# How an antibody Fv met the strands and loop of ribosomal protein bS6

The starting design was an antibody Fv that sat across several β-strands and an adjoining loop of small ribosomal subunit protein bS6 from Actinomycetes. All structures and binding outcomes here were computed, not measured.

Target sequence: MSVSTAPRHYELLLILDPNLDERTVSPSIDTFLNVIRQGGGSVENVDIWGKRRLAFEIRKNPEGIYAVIKVTAASATVDELDRQLNLNESVLRTKITRTPEKIRVRRTRNSKK

Starting Fv: VH: QVQLQESGPGLVKPSETLSLTCTVSGFSVTSYALHWVRQAPGKGLEWLGVIYPSGSTYYNTPFTSRLTISVDTSKNQFSLKLSSVTAADTAVYYCARNEFTYLDHWGQGTLVTVSS VL: EIVLTQSPDFQSVTPKEKVTITCRASQSVFDFLHWYQQKPDQSPKLLIKHASELVSGIPSRFSGSGSGTDFTLTINSLEAEDAATYYCQQGLIDPLTFGQGTKLEIK

Here is the predicted structure of the unmutated complex.
Amino acid sequence: MSVSTAPRHYELLLILDPNLDERTVSPSIDTFLNVIRQGGGSVENVDIWGKRRLAFEIRKNPEGIYAVIKVTAASATVDELDRQLNLNESVLRTKITRTPEKIRVRRTRNSKK
Amino acid sequence: QVQLQESGPGLVKPSETLSLTCTVSGFSVTSYALHWVRQAPGKGLEWLGVIYPSGSTYYNTPFTSRLTISVDTSKNQFSLKLSSVTAADTAVYYCARNEFTYLDHWGQGTLVTVSS
Amino acid sequence: EIVLTQSPDFQSVTPKEKVTITCRASQSVFDFLHWYQQKPDQSPKLLIKHASELVSGIPSRFSGSGSGTDFTLTINSLEAEDAATYYCQQGLIDPLTFGQGTKLEIK
């Protein structure tokens, strides 16, 4: 069985080395996101905020390049992406949050079924 | 024991410079990011700025032209200077220590009144 | 800048009741959302860090929940000493921002 759990919605915070050439940031992120696609997930959104001052220094960097990425994938796929990101020296920090299920039973809308 | 203590004049005249010092103990001013936060009477908390261990500073947008935060490592102190004050700068001023992304220790606060 | 909006601004509460205070962020702050208590004439005190981690020494009647944009501080059985103003704060990016505060009074 190639996938053991149902896909869930995740939001990934990625903070990158502030010294990266801005022209390479988007392609590099996209390459990492192949982990999601190959695991049968989908990339819903990639929002690159650019360079921001950090609330606290990471490896003596007072700044970092922020990207917020939304994916739908099995938890094992997201764990593998996180593992690969954390092996890369240009990645200062990752944070993954599972977003609440957006599906809700709206009785007025569902009553038409 | 981690402690922070604000000190400085309680009364400042309009158009002059407000100058405060925060004396810390139990840690080095060079080991933590250090913040100034103020609170006008009956109002909420307003973040002023930070100085990082690297010496880099960042000031909240309304204050960028008037605020200076600096450190004195020999006295284990950091300070705030706010120039060209008006009555709108009347507030309790707090210094605070940054742990990761939250402010874990605060000084007791000092009231500064701007009045002619 | 990330704007934090608290609700309600003010609440008058009977002791022993459950109190819920909300904080809504203008964009995701993940779990970098922290809660402070400020009693009259005192400095703020950290209650909860990272949305839900209770700080050592804080009574267990306090709890926090949420992630992303929607956060809740709960006081399960209000005590008289809990009369204070409560603030949320985001620590994802500078400038650090605070909610406008929620004042709790005892009836």
């Amino acid at each position: 069985m190639s996938v053991s759990t149902a896909p869930r919605h995740y939001e990934l915070l990625l903070i990158l080395d502030p010294n990266l050439d801005e022209r390479t940031v988007s392609p590099s992120i996209d390459t990492f996101l192949n982990v999601i696609r190959q695991g049968g997930g989908s990339v819903e959104n990639v929002d690159i905020w650019g360079k921001r001052r950090l609330a606290f220094e990471i490896r003596k960097n007072p700044e970092g390049i922020y990207a917020v990425i939304k994916v739908t994938a099995a938890s094992a796929t997201v764990d593998e992406l996180d593992r690969q990101l954390n092996l890369n020296e240009s990645v200062l920090r990752t944070k993954i949050t599972r977003t609440p299920e957006k599906i809700r039973v709206r009785r007025t809308r569902n009553s038409k079924k | 024991q981690v402690q922070l203590q604000e000190s400085g004049p309680g009364l400042v005249k309009p158009s002059e410079t407000l100058s405060l010092t925060c004396t810390v103990s139990g840690f080095s001013v060079t080991s933590y990011a250090l913040h100034w936060v103020r609170q006008a009477p009956g109002k909420g908390l307003e973040w002023l700025g930070v100085i990082y261990p690297s010496g880099s500073t960042y000031y909240n947008t309304p204050f960028t032209s008037r605020l200076t935060i600096s450190v004195d490592t020999s006295k284990n102190q950091f300070s705030l200077k706010l120039s060209s004050v008006t009555a709108a700068d009347t507030a309790v001023y707090y210094c605070a220590r940054n742990e990761f992304t939250y402010l874990d220790h605060w000084g007791q606060g000092t009231l500064v009144t701007v009045s002619s | 800048e990330i704007v934090l909006t608290q609700s309600p601004d003010f609440q008058s509460v009977t002791p022993k009741e459950k109190v819920t205070i909300t904080c809504r962020a203008s964009q995701s702050v993940f779990d970098f959302l922290h809660w402070y208590q400020q009693k009259p004439d005192q400095s703020p005190k950290l209650l909860i860090k990272h949305a839900s981690e209770l700080v050592s020494g804080i009574p267990s009647r306090f709890s926090g929940s949420g992630s992303g944009t929607d956060f809740t501080l709960t006081i399960n059985s209000l005590e008289a000493e809990d009369a204070a103003t409560y603030y949320c704060q985001q620590g994802l990016i500078d400038p650090l921002t605070f909610g406008q505060g929620t004042k709790l009074e005892i009836k």

H: and L: mark the binder's heavy and light chains, and target residues have no prefix. Numbering is sequential along each chain.

The light chain covered the strands, with CDR-L1 around Glu11 and Lys95 and CDR-L3 against Leu13, Trp49 and Tyr66. The heavy chain met Arg53 and the loop from Leu54 to Glu57. Each trial made one swap in the incumbent, the best design so far, and was judged against it.

## The light chain on the strands

The first trial, L:S28K in CDR-L1, gave a large predicted loss. L:Ser28 had hydrogen-bonded to Glu11. Lysine might seem a natural partner for glutamate, but the variant could not be placed reliably, perhaps because this spot suited only a short hydrogen-bond donor.

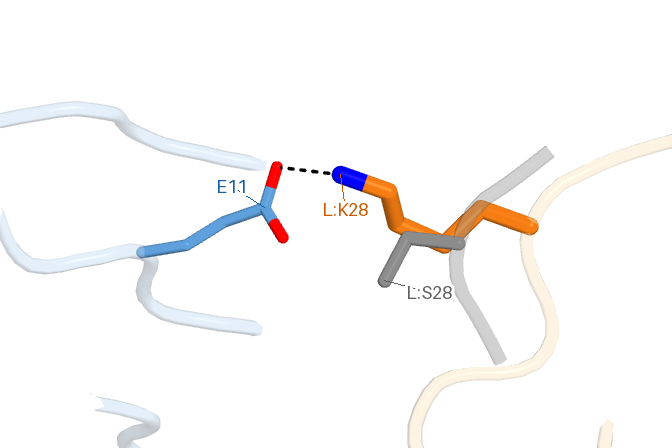
L:S28K beside Glu11, with the old side chain in gray, the new one in orange and the target's residues in blue. These views use one predicted model apiece and draw its polar contacts as dashes; only those that persist from model to model count as bonds in the text.

With L:D94K in CDR-L3, predicted affinity fell sharply. L:Asp94 had only grazed Arg53, Leu54 and Ala55. No dependable binding geometry emerged for lysine, though a positive charge near Arg53 was a plausible liability.

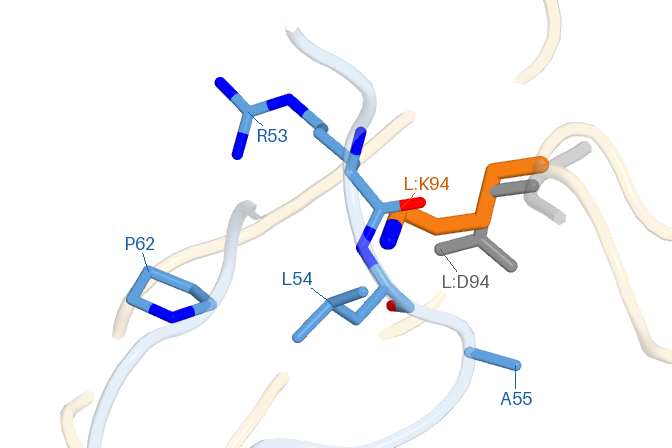
L:D94K laid onto the earlier design's pose, near Arg53, Leu54, Ala55 and Pro62.

L:F30I in CDR-L1 made the modelled interaction much weaker. The ring of L:Phe30 had spread over Glu11, Leu12, Leu13, Val68, Lys95 and Thr97. The variant's placement was uncertain, but a smaller, branched side chain probably could not cover that patch.

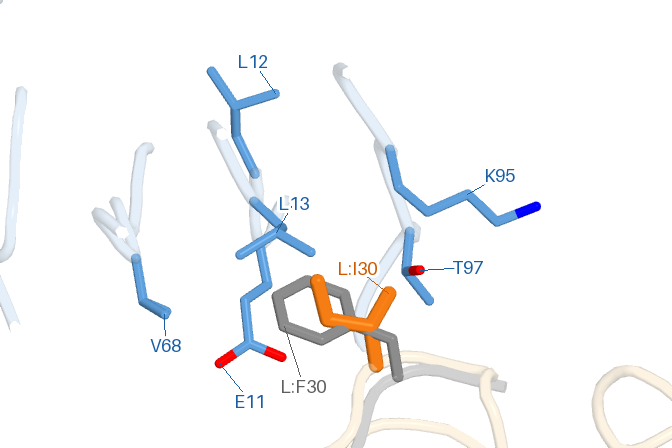
L:F30I among Glu11, Leu12, Leu13, Val68, Lys95 and Thr97.

Next, L:L92F in CDR-L3 brought a steep predicted loss. L:Leu92 had nestled against Leu13, Trp49 and Tyr66, with its backbone hydrogen-bonded to Tyr66. A rigid ring may have been too bulky there, although there was no trustworthy structure to confirm it.

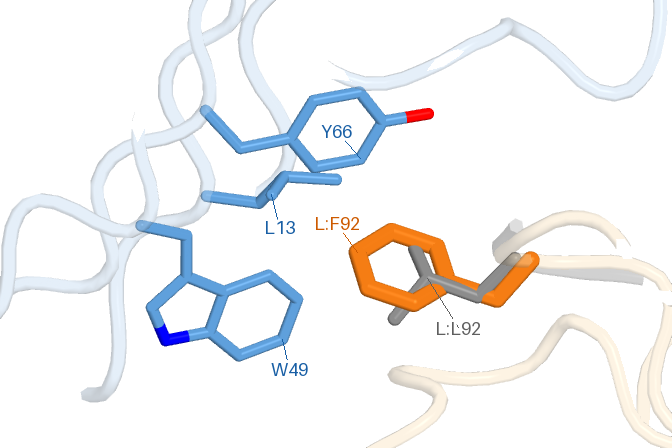
L:L92F laid onto the earlier design's pose, with Leu13, Trp49 and Tyr66.

L:F30M lowered predicted affinity greatly. Methionine is hydrophobic and flexible, yet it yielded no convincing fit on the patch around Leu13 and Val68. This suggested that the flat shape of phenylalanine mattered as well as its hydrophobicity.

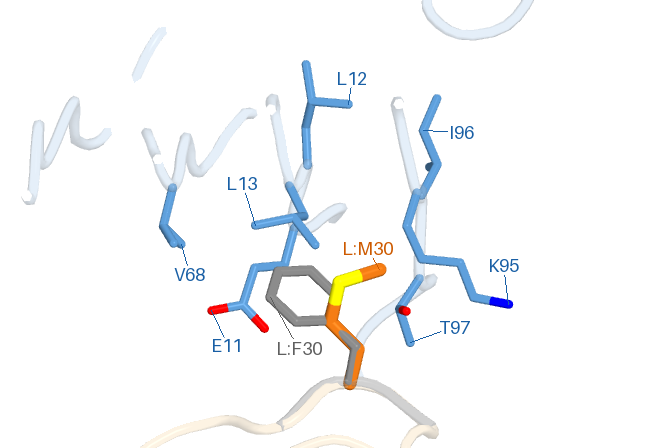
L:F30M laid onto the earlier design's pose, with Glu11, Leu13, Val68, Lys95 and Thr97 among its neighbours.

After L:D31M in CDR-L1, the modelled interaction was far weaker. L:Asp31 had rested against Lys95 and formed a salt bridge with it. The new arrangement was unresolved, but neutral methionine could not supply that charge pairing, which was the likely cost.

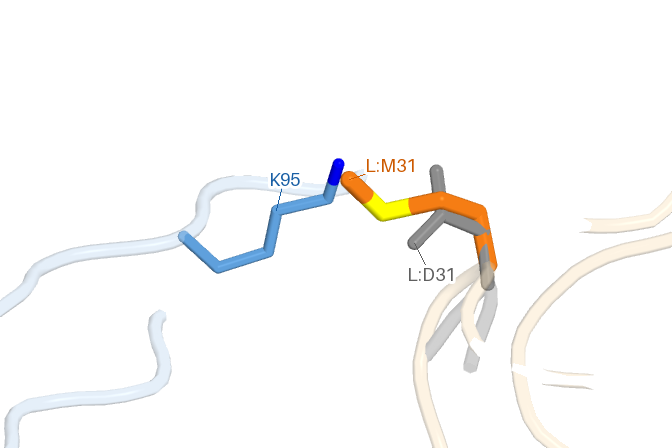
L:D31M laid onto the earlier design's pose, beside Lys95.

The swap L:F30V produced a large predicted loss and left the binding mode unclear. Valine offered even less surface than isoleucine to the strand residues that the ring had covered. Together, the three replacements pointed to a need for a broad aromatic face.

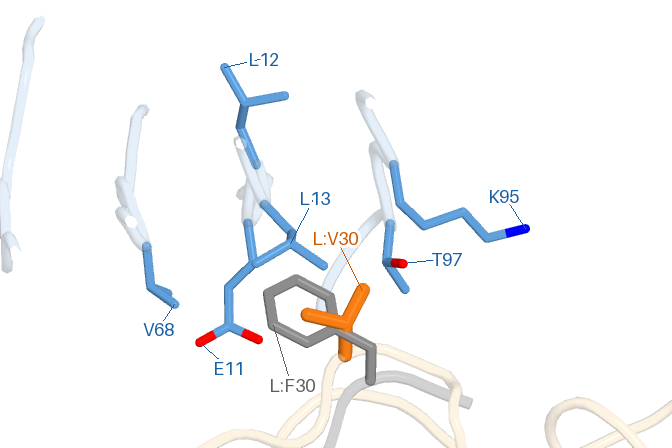
L:F30V with Glu11, Leu12, Leu13, Val68, Lys95 and Thr97.

## Around the Leu54 to Glu57 loop

In CDR-H3, H:T101L sent predicted affinity far down. H:Thr101 had leaned on Phe56, whereas leucine's contacts could not be established. Leucine is larger and lacks the hydroxyl, and either difference could have been responsible.

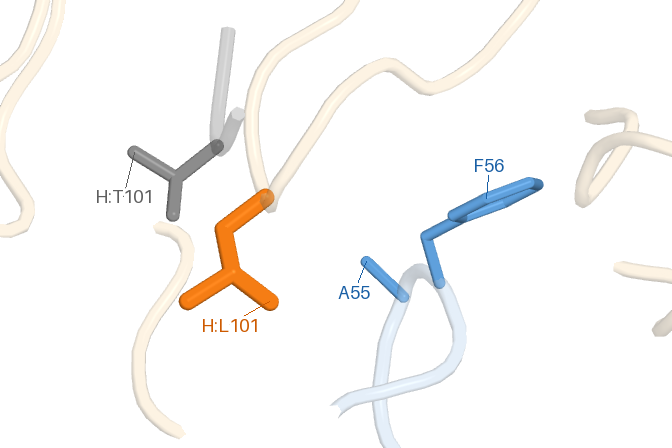
H:T101L next to Ala55 and Phe56.

H:S54G in CDR-H2 weakened the modelled interaction severely. H:Ser54 had hydrogen-bonded to Glu57, and the glycine variant had no well-defined position on the target. Removing the hydroxyl probably cost that bond, and glycine may also have loosened the CDR.

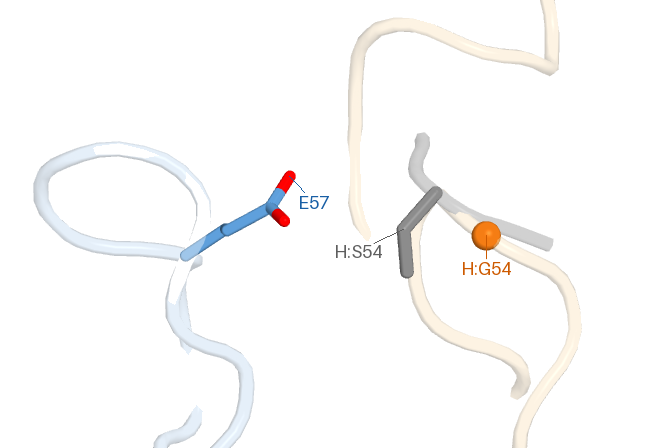
H:S54G next to Glu57.

For L:D94W, the result was a predicted loss, so the starting design remained the incumbent. Aspartate's glancing contacts with Arg53, Leu54 and Ala55 gave way to a model too uncertain to interpret. The indole may have exceeded the available room.

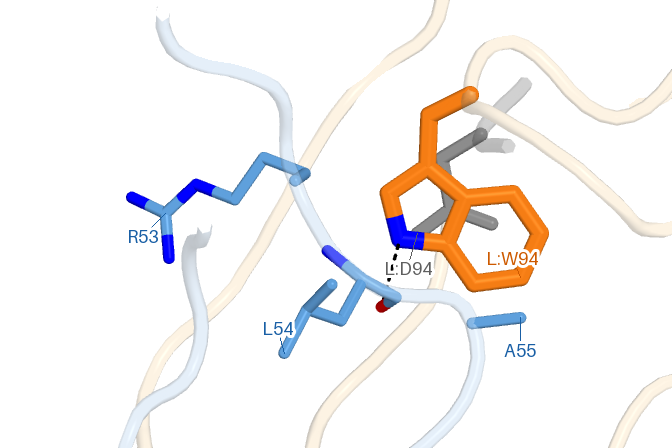
L:D94W alongside Arg53, Leu54 and Ala55.

H:A33S in CDR-H1 gave a predicted gain and was carried forward. H:Ala33 had made no consistent target contact, and serine only brushed Ala55 and Phe56. However, H:Asn98 now hydrogen-bonded to the Ala55 backbone, and H:Phe100 settled against Phe56. The benefit therefore seemed largely indirect, through the seating of CDR-H3.

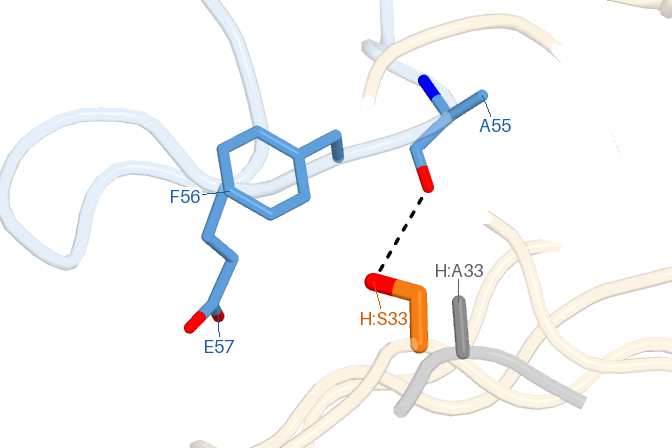
H:A33S near Ala55, Phe56 and Glu57.

On that new incumbent, L:L96F in CDR-L3 caused a large fall in predicted affinity. Phenylalanine pressed against Ala55, which leucine had scarcely reached. Meanwhile, H:Tyr52 lost contact with Glu57 and Pro62, and the H:Asn98 hydrogen bond disappeared. The added bulk apparently improved one local contact at the expense of the heavy chain's fit.

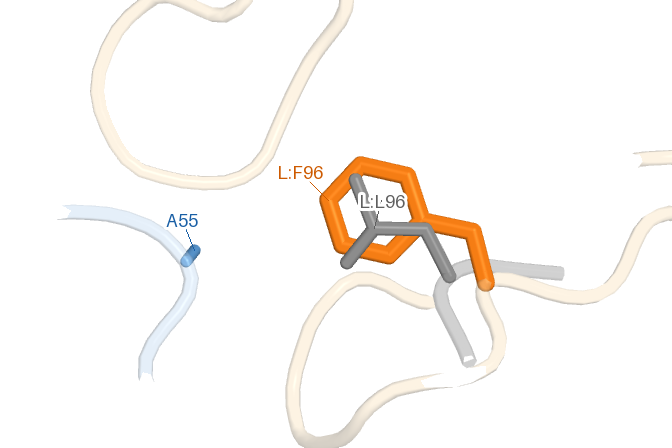
L:L96F beside Ala55.

With L:D94L, the modelled interaction became much stronger, and this variant took over as incumbent. L:Asp94 had by then been resting on Arg53. Leucine lay against Arg53, Leu54 and Ala55 and formed a backbone-to-backbone hydrogen bond with Arg53, while H:Tyr52 picked up contact with Phe56. A medium-sized nonpolar side chain plausibly matched this largely aliphatic surface and let the two backbones meet.

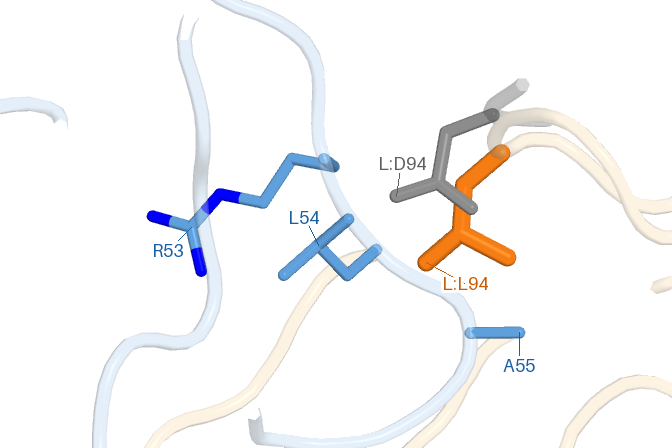
L:D94L with Arg53, Leu54 and Ala55.

## The loop and its flanking arginines

H:F100M in CDR-H3 left predicted affinity essentially unchanged and was not kept. H:Phe100 had touched both Phe56 and Arg93, while methionine retained only Phe56. The ring's contact with Arg93 thus appeared to contribute little.

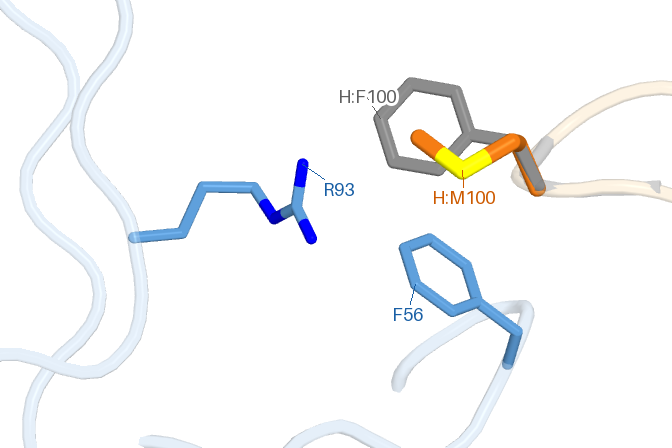
H:F100M near Phe56 and Arg93.

H:Y52E in CDR-H2 led to a predicted loss. H:Tyr52 had hydrogen-bonded to the Leu54 backbone and lain along Phe56, Glu57 and Pro62. Glutamate kept only the Glu57 contact, putting two negative charges close together, and L:Phe32 came away from Leu13. New hydrogen bonds to Arg53, from H:Ser56 and the H:Thr57 backbone, evidently did not compensate.

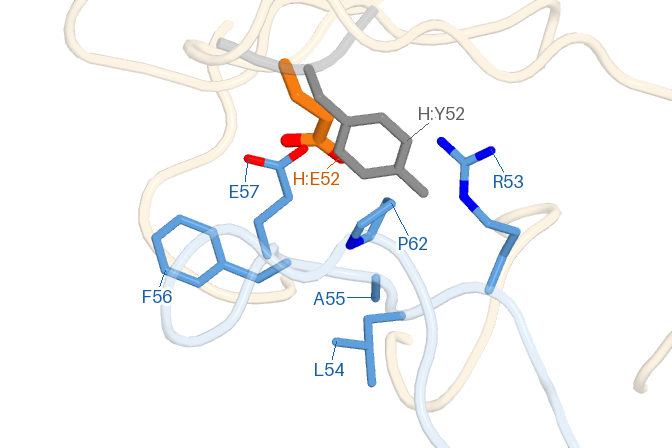
H:Y52E with Arg53, Leu54, Ala55, Phe56, Glu57 and Pro62.

Under L:L94F, predicted affinity dropped steeply. Phenylalanine still touched Arg53, Leu54 and Ala55, but the backbone hydrogen bond to Arg53 was gone. Although L:Ile93 reached Trp49, H:Thr101 parted from Phe56. The larger ring may have wedged the backbones apart.

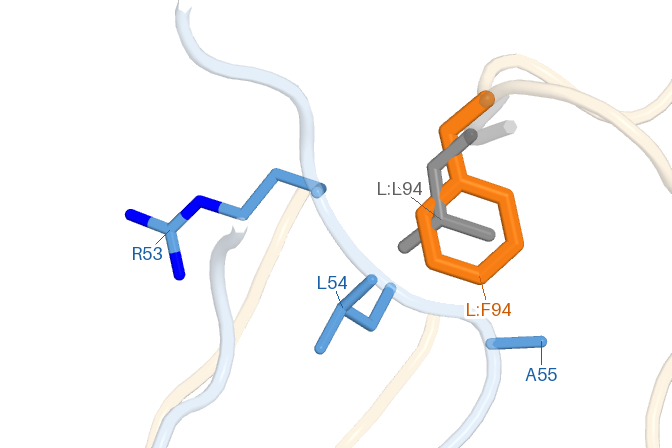
L:L94F beside Arg53, Leu54 and Ala55.

L:L94E made the modelled interaction far weaker, so leucine stayed. Glutamate preserved the backbone hydrogen bond and the contacts with Leu54 and Ala55, and H:Thr101 gained contact with Ala55. However, the close packing against Arg53 vanished, and no salt bridge replaced it. The backbone bond alone seemed insufficient, and all the residues tried here were consistent with a preference for moderate size and no charge.

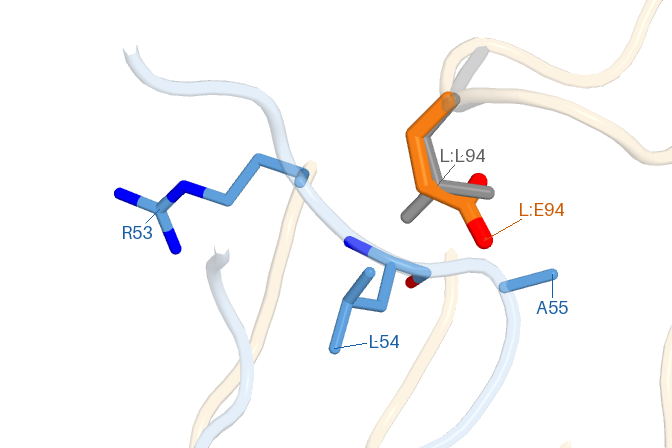
L:L94E near Arg53, Leu54 and Ala55.

With H:F100D, predicted affinity rose, and the swap was kept. Aspartate stayed against Phe56 and turned the contact with Arg93 into a salt bridge. H:Ser33 closed onto Phe56, the H:Ser54 backbone hydrogen-bonded to Glu57, and L:Phe32 met Arg93, although H:Asn98 lost its bond to Ala55. Since neutral methionine had made little difference, charge pairing was the likeliest source of the gain.

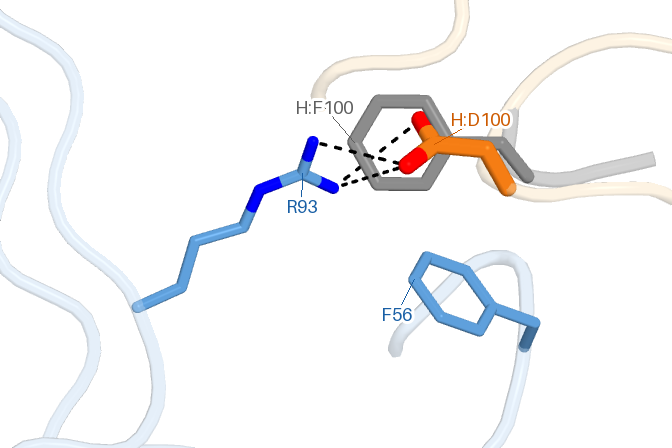
H:F100D with Phe56 and Arg93.

## The whole interface

The best design carried H:A33S/H:F100D/L:D94L. Its interface was modelled with confidence, and its predicted binding was much stronger than that of the starting Fv.

Final Fv: VH: QVQLQESGPGLVKPSETLSLTCTVSGFSVTSYSLHWVRQAPGKGLEWLGVIYPSGSTYYNTPFTSRLTISVDTSKNQFSLKLSSVTAADTAVYYCARNEDTYLDHWGQGTLVTVSS VL: EIVLTQSPDFQSVTPKEKVTITCRASQSVFDFLHWYQQKPDQSPKLLIKHASELVSGIPSRFSGSGSGTDFTLTINSLEAEDAATYYCQQGLILPLTFGQGTKLEIK

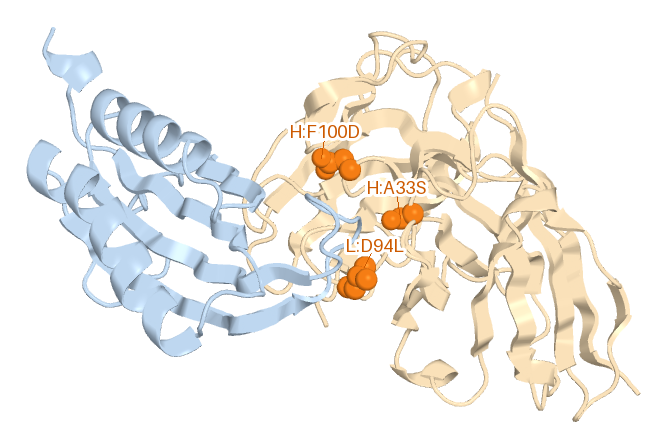
The whole final complex, with the target in pale blue, the binder in pale orange and the side chains that differ from the start as orange spheres.

On the target's strands, the predictions favored a broad aromatic ring at L:Phe30 and a leucine-sized side chain at L:Leu92. Around them, they favored matched polar partners: L:Ser28 for Glu11, L:Asp31 for Lys95 and H:Asp100 for Arg93.

Along Arg53 and the loop, they favored a medium aliphatic side chain at L:Leu94, the ring and hydrogen bond of H:Tyr52, and small hydroxyl-bearing residues at H:Ser33, H:Ser54 and H:Thr101.

The predictions argued against extra bulk at L:Leu92, L:Leu94, L:Leu96 and H:Thr101, either charge in place of L:Leu94, and an acid facing Glu57. They also disfavored giving up the L:Phe30 ring or the short polar partners of Glu11, Glu57 and Lys95.